Editing a minibinder against a transcriptional regulator

The target is a transcriptional regulator, or possibly one domain of it.

Target sequence: MKLVLAVIQDADAPGLIRALSENAFEVTKLASTGGFLREGNTTLMIGVGDERLAELKRIVAQACRSRTRLVTPGMPVGEQAETLINEPVEVPVGGAVMFVLGVDEFVRV

Starting minibinder: SKVYELKLVEMEAEEDEEEGSVTFYLRFEVLNDEYDEEEMKRAFAQALEALARQFGPDVEVRVWVEDGLLEAEMILTRN

Structure prediction before any mutation:
Amino acid sequence: MKLVLAVIQDADAPGLIRALSENAFEVTKLASTGGFLREGNTTLMIGVGDERLAELKRIVAQACRSRTRLVTPGMPVGEQAETLINEPVEVPVGGAVMFVLGVDEFVRV
Amino acid sequence: SKVYELKLVEMEAEEDEEEGSVTFYLRFEVLNDEYDEEEMKRAFAQALEALARQFGPDVEVRVWVEDGLLEAEMILTRN
């Protein structure tokens, strides 16, 4: 049995919670403060059996997959374009930090 | 996405009846071969603070790394 604490961007929380529920994971959403990952964070607490840990990791990685947001930079106007489409810069968004903790038996408060 | 695998190696609790508080000291072995210490500390502090708030309104969390161990102090105070 493992306890997983996942710190994710607020924007990814609804999609991740839905995906975990659809795959029969038990998830508790904890309130989280501050912008560790920019734009605010959500912390999820997930109890998972050892045999399902790899599946959980895959679901979290996919739902919080680093992906690009097309941002139109101040590209040099009046220069000949060197990029394929003279394009917006891809800005990474997403990401998750997971802490996997063994749950044997510990002192309760 | 980054995954930290932690093993709890020591947990102590200390009650302070005068202040109505309990302090937990936790020490974790980080099982990863490589890790970003600053990211780990900041993210873990946020995760622990969120978790600790489930148990009470007054929570203080401090996280640091010492001798290769990830250490945490959580102070839970009752009003």
């Amino acid at each position: 049995m493992k306890l997983v604490l996942a710190v994710i961007q607020d924007a990814d929380a609804p999609g991740l919670i839905r995906a975990l529920s659809e795959n029969a994971f038990e998830v508790t959403k904890l309130a989280s403060t501050g912008g560790f990952l920019r734009e605010g964070n959500t912390t999820l607490m997930i109890g998972v059996g050892d045999e399902r840990l790899a599946e959980l990791k895959r679901i979290v990685a996919q739902a919080c997959r680093s992906r690009t947001r097309l941002v139109t930079p101040g590209m040099p106007v009046g220069e000949q374009a060197e990029t394929l489409i003279n394009e917006p810069v891809e800005v990474p968004v997403g990401g998750a930090v997971m802490f996997v903790l063994g749950v044997d038996e510990f002192v309760r408060v | 996405s980054k995954v930290y695998e932690l093993k709890l190696v020591e947990m102590e609790a200390e009650e302070d009846e005068e202040e109505g508080s309990v302090t937990f000291y936790l020490r974790f072995e980080v099982l990863n071969d490589e890790y970003d210490e600053e990211e780990m500390k900041r993210a873990f502090a946020q995760a622990l603070e969120a978790l600790a708030r489930q148990f009470g309104p007054d929570v203080e969390v401090r996280v640091w790394v010492e001798d290769g161990l990830l250490e945490a102090e959580m102070i839970l105070t009752r009003n």

All structures and binding outcomes here were predicted by computer, and none was measured.

Round 1 made the edits K2A and E5Y in the binder's first strand, and predicted affinity improved over the starting design. Position 2 kept its backbone hydrogen bonds to the target's A96 and M98, which need no particular side chain. At position 5, glutamate had only grazed the target's V100, whereas tyrosine rested against it and hydrogen-bonded to the target's K57. A ring with a polar tip plausibly suits that mixed surface, though the edits were not tested separately. Both were carried forward, making this design the current lead.

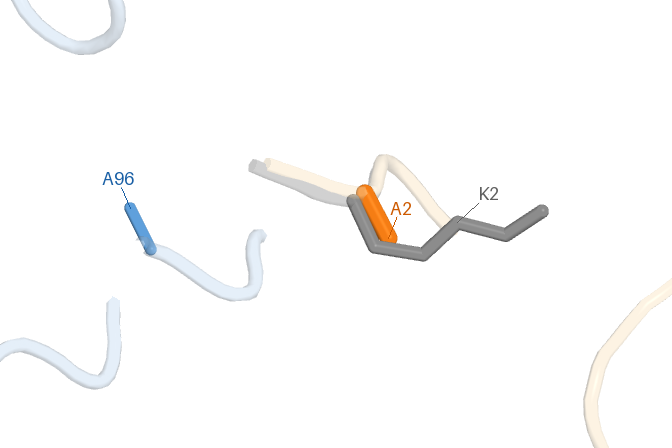
K2A near the target's A96, with the old side chain in gray, the new one in orange and target residues in blue. Each close-up shows one of several predicted models, with close polar atoms joined by dashes; the text follows the consensus of the predictions, so the two can differ.

Round 2 tried A2L and A47L, which seemed unfavorable to predicted binding when placed in the current lead. Position 2 made the same backbone bonds as before. In the binder's first helix, A47 had touched the target's L5, and leucine reached F99 as well. The extra contact does not explain the decline, although a larger side chain may have crowded a snug spot. Neither edit was kept.

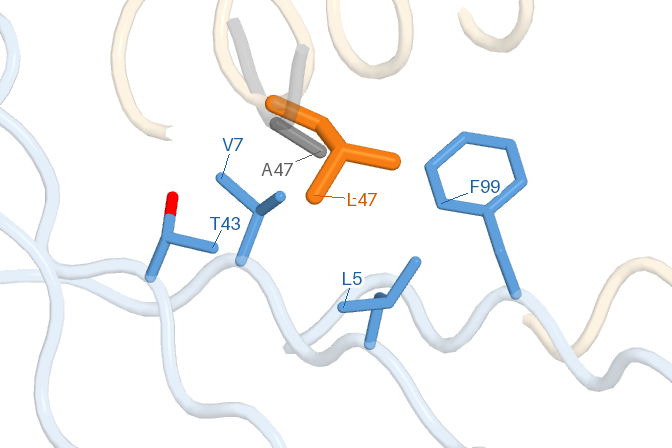
A47L among the target's L5, V7, T43 and F99.

With L6D and L51Y in round 3, the binder ended up binding far worse in the prediction. The binder's L6 had lain against the target's F99 and L101 while its backbone bonded to V100, and the helix residue L51 had met the target's L30. The variant could not be placed reliably on the target, so its contacts are unknown. A charge on an oily patch and a bulky ring in place of leucine are both possible causes. The pair was dropped.

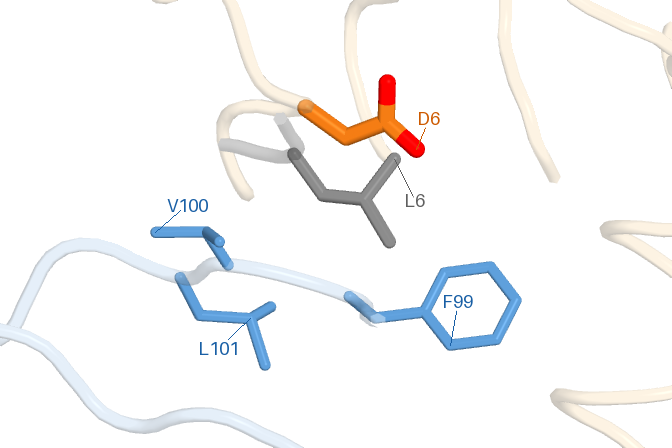
L6D beside the target's F99, V100 and L101, with the variant laid onto the earlier design's pose.

Round 4 changed neighboring helix residues with A43G and F44W, and predicted affinity rose above that of the current lead. A43 had sat against the target's V97 and F99, while glycine only brushed V7 and F99. F44 had contacted F99 alone, but tryptophan spread across the target's L5, F99 and L101. The binder's Q46 also picked up the target's V7. The broader ring probably covered this hydrophobic surface better, and glycine may have made room for it. Both edits went into the current lead.

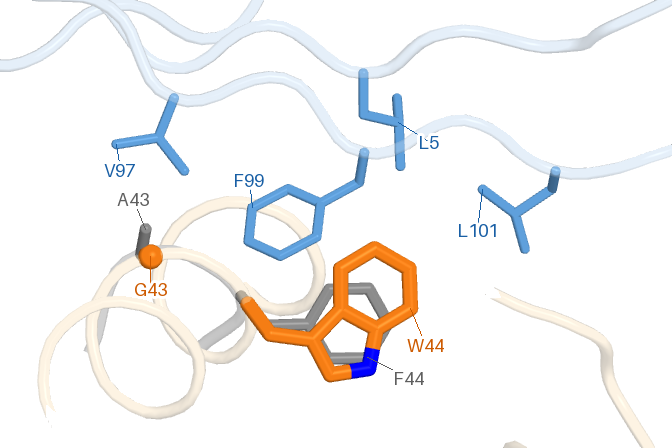
F44W and A43G with the target's L5, V97, F99 and L101.

In round 5, the helix edits W44L and E49K appeared to work against predicted binding. Leucine held on to the target's F99 but gave up the tryptophan's contacts with L5 and L101. Position 49 had no lasting contact with the target as either glutamate or lysine. The lost coverage is the likelier cause, in keeping with a preference for a large ring at 44. The current lead stood.

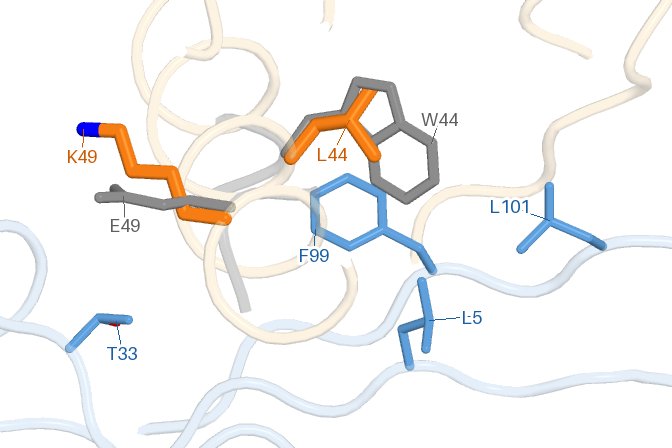
W44L and E49K, shown with the target's L5, T33, F99 and L101.

As for round 6, the helix edits E39M and Q46I left the binder predicted to bind about as well as before. Methionine met the target's V97, just as glutamate had. Isoleucine kept the glutamine's contact with V7 and added the target's F36, which the binder's R42 now touched too. Oilier side chains at these spots brought no evident benefit, and they were not adopted.

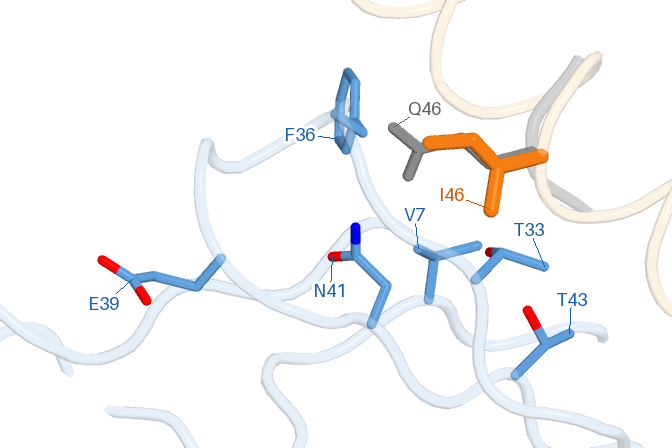
Q46I amid the target's V7, T33, F36, E39, N41 and T43.

Round 7 paired K7R with Q46I, and the current lead's predicted affinity was retained. Position 7, in the binder's first strand, kept its positive charge and engaged the target in neither form. Isoleucine at 46 again touched the target's V7, this time along with N41. That addition made no apparent difference, and the current lead stayed unchanged.

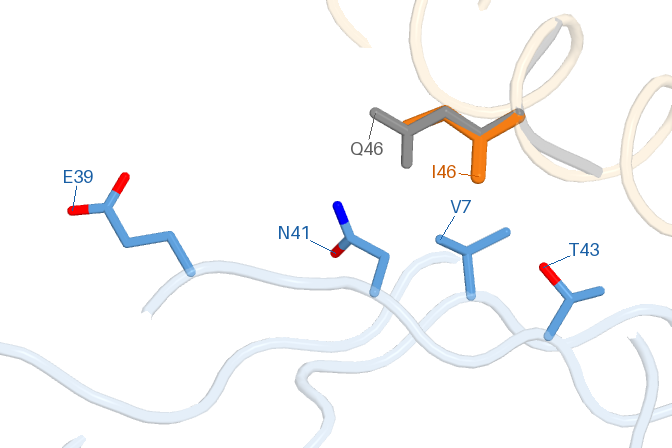
Q46I next to the target's V7, E39, N41 and T43.

Round 8 introduced L26V and R78N, which seemed inconsequential for modelled binding. Position 26 lies in the binder's second strand and position 78 in a loop near the end of the chain. Neither had a consistent contact with the target before or after, which probably explains why a smaller side chain and a lost charge were tolerated. Neither edit was carried forward.

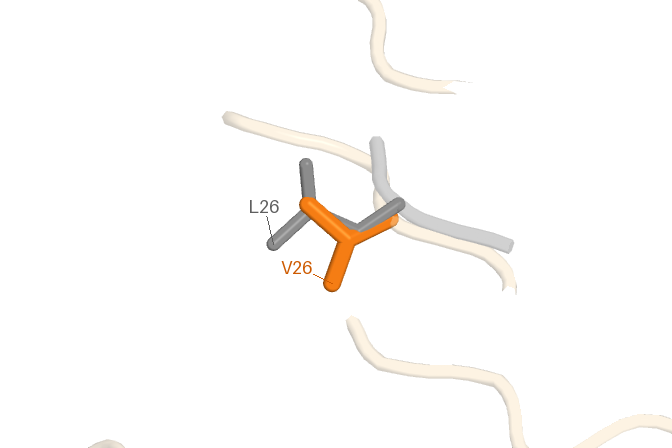
L26V, with no target residue close enough to be drawn.

Given Y25E and Q46I in round 9, the binder was expected to bind about as well as the current lead. Replacing a ring with an acid is a big chemical change, but position 25, in the second strand, stayed out of the interface. Isoleucine at 46 simply took over the glutamine's contact with the target's V7. Both edits were set aside.

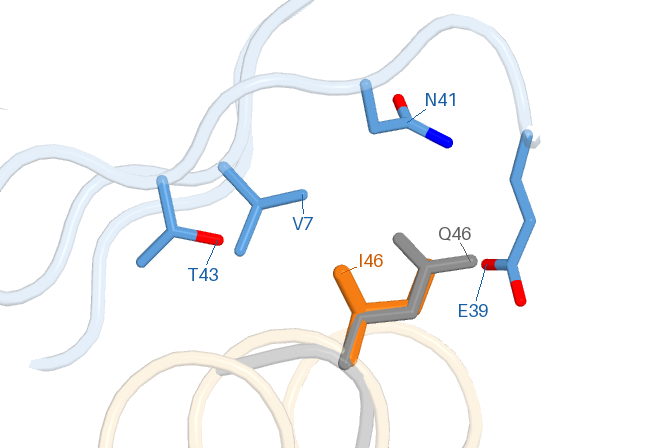
Q46I and the nearby target residues V7, E39, N41 and T43.

Round 10 made L6V and L51S, and predicted affinity fell far below that of the current lead. Valine preserved the backbone bond to the target's V100 and the contact with L101, but no longer reached F99. Serine only skimmed the target's L5 and L30, where leucine had rested firmly on L30. Elsewhere in the binder, W44 lost L101 and A50 lost L30, while M40 gained F99. Shrinking both leucines seems to have loosened the hydrophobic interface beyond the edited sites, and the variant was discarded.

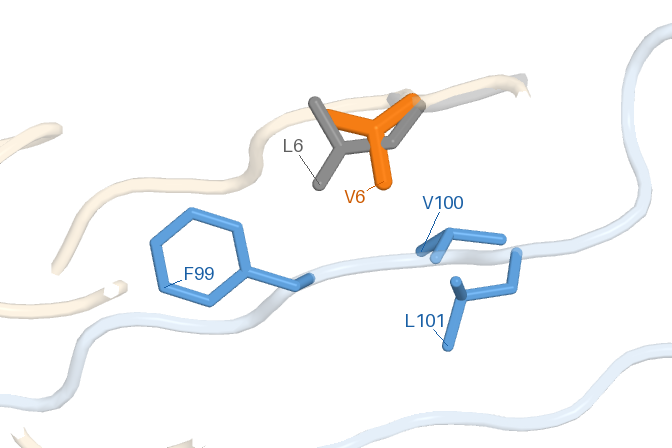
L6V facing the target's F99, V100 and L101.

The helix edits of round 11, E39M and R53L, appeared to make little difference to predicted binding. Methionine again matched the glutamate's contact with the target's V97. Leucine at 53 reached the target's A31, in a loop, where arginine had made no regular contact. Meanwhile the binder's V3 lost touch with the target's K57. The gain and loss may have offset each other, and the current lead remained.

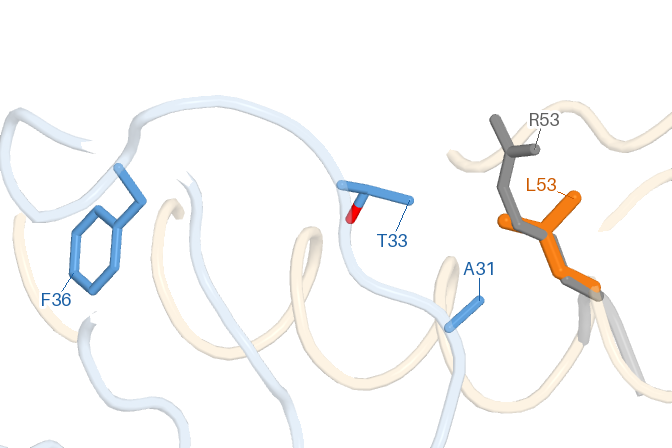
R53L near the target's A31, T33 and F36.

With V3Y and Y5L in round 12, the binder came out much weaker in the prediction. Both positions lie in its first strand. V3 had fitted against the target's K57 and M98, but tyrosine kept only K57. Leucine at 5 still touched the target's V100 but, lacking a hydroxyl, could not make the hydrogen bond to K57. Either loss could have mattered, and neither edit was kept.

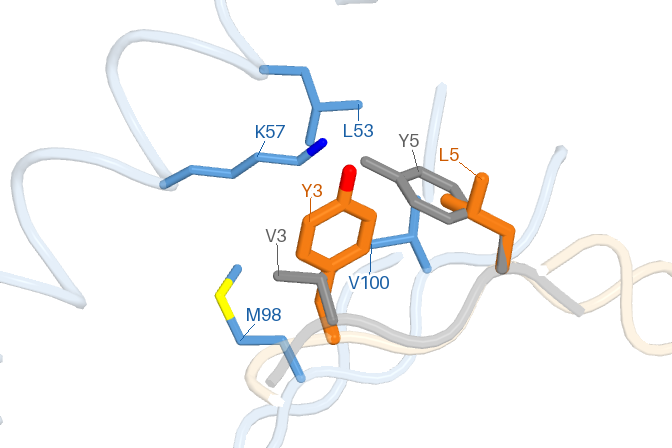
V3Y and Y5L with the target's L53, K57, M98 and V100.

Round 13 combined Q46I with L76V, and predicted affinity held at about the level of the current lead. Position 76, in the binder's fourth strand, did not engage the target as leucine or valine. Position 46 touched the target's V7 as before, suggesting that glutamine and isoleucine serve about equally there. The current lead was left as it was.

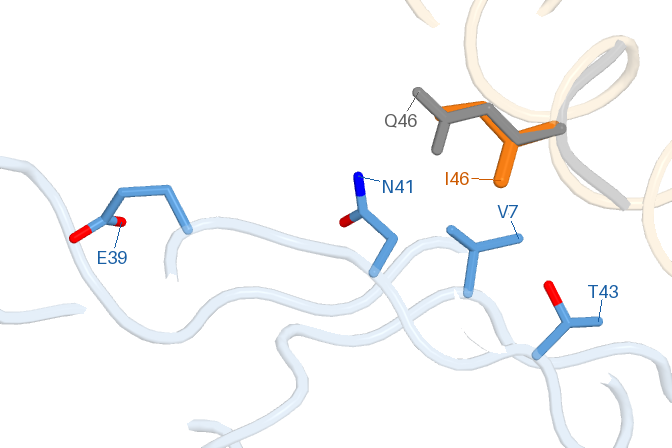
Q46I alongside the target's V7, E39, N41 and T43.

In round 14, F28W and R42Y seemed neutral for computed binding. F28, in the binder's second strand, had leaned on the target's L101, which tryptophan only grazed. In the helix, R42 had no persistent contact in the current lead, and tyrosine came lightly against the target's G34 and G35. Neither ring found a close fit, though the weaker contact at 28 was apparently tolerable. The edits were not adopted.

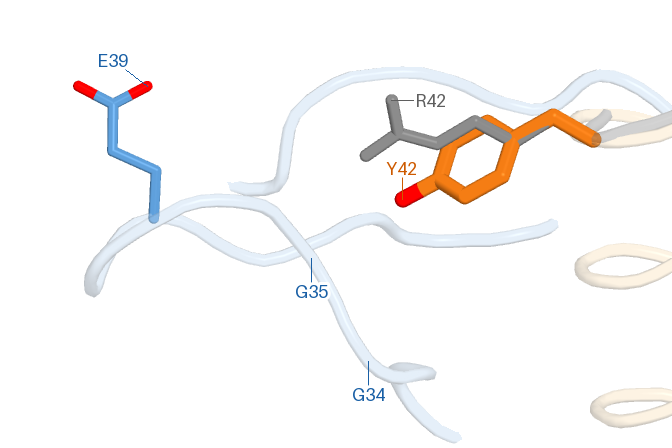
R42Y near the target's G34, G35 and E39.

As for A2L and L6E in round 15, the binder ended up with far weaker predicted binding. Leucine at 2 kept the backbone bond to the target's M98 but lost the one to A96. Glutamate at 6 still bonded to V100 through its backbone, but the leucine's contacts with F99 and L101 were gone. A charged side chain is probably a poor match for that nonpolar patch, although the frayed strand pairing may have contributed. The pair was dropped.

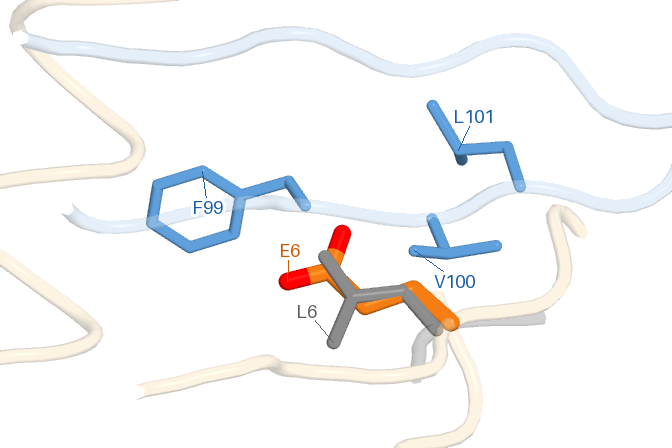
L6E beside the target's F99, V100 and L101.

Round 16 tried A2E and F28K, and predicted affinity diminished sharply against the current lead. Glutamate at 2 maintained the backbone bonds to the target's A96 and M98. Lysine at 28 made only glancing contact with the target's L101, where phenylalanine had sat closely. Tryptophan's light contact had been tolerated, so the trouble may have been the new charge or damage to the binder's own core. A2E could share the blame, and neither edit was kept.

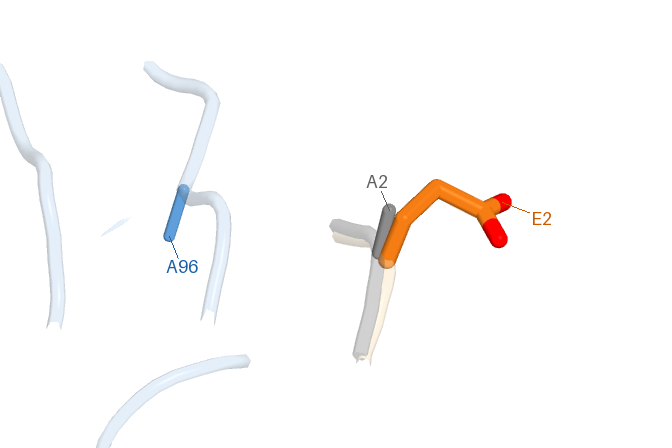
A2E next to the target's A96.

Round 17 brought together L6E and F28W, which seemed strongly unfavorable to predicted binding. This time glutamate kept the leucine's contacts with the target's F99 and L101, along with the backbone bond to V100, while tryptophan again just brushed L101. Since F28W had been tolerated in round 14, L6E is the likelier cause. An acid can touch a hydrophobic patch and still be costly to pull out of water. The current lead stood.

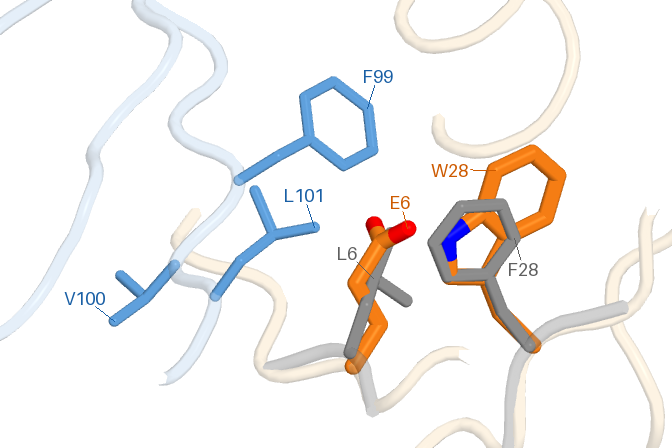
L6E and F28W with the target's F99, V100 and L101.

The best design overall was the one from round 4, carrying K2A, E5Y, A43G and F44W. It was predicted to bind better than the starting design, with a confidently modelled interface.

Final minibinder: SAVYYLKLVEMEAEEDEEEGSVTFYLRFEVLNDEYDEEEMKRGWAQALEALARQFGPDVEVRVWVEDGLLEAEMILTRN

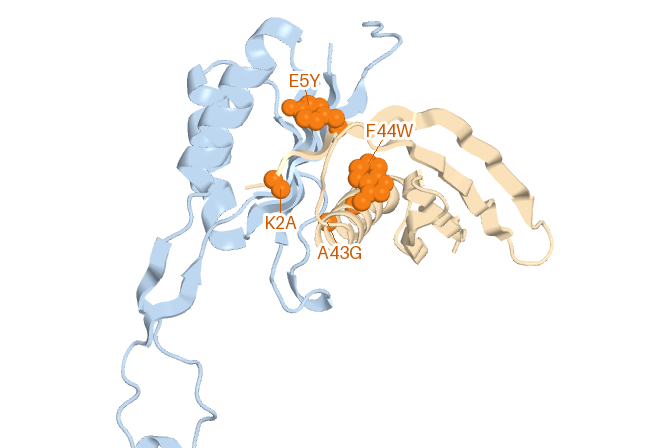
The whole final complex, with the target in pale blue, the binder in pale orange and side chains that differ from the start as orange spheres.

For this target, the predictions favor a binder strand that pairs with the target's strand at A96, M98 and V100, through the backbone of binder positions 2, 4 and 6. Along that strand, they favor alanine at 2, a compact valine at 3 against the target's K57 and M98, and tyrosine at 5 to cover V100 and hydrogen-bond to K57. The binder's Y4 lay across V97 and F99 and was never varied.

The predictions also favor nonpolar cover for the target's L5, F99 and L101, supplied by leucine at binder position 6, an aromatic ring at 28 and tryptophan at 44, with small residues at 43 and 47. Farther along the helix, the binder's A50, L51 and Q54 meet the target's L30. Because edits came in pairs, these individual preferences remain inferences.

The changes to avoid, going by the predictions, are charges at 6 or 28, replacing the leucines at 6 and 51, shrinking W44, and combining a bulkier residue at 3 with loss of the tyrosine at 5. Oilier side chains at 39, 42, 46 and 53 offered no clear predicted gain, and neither did edits away from the interface.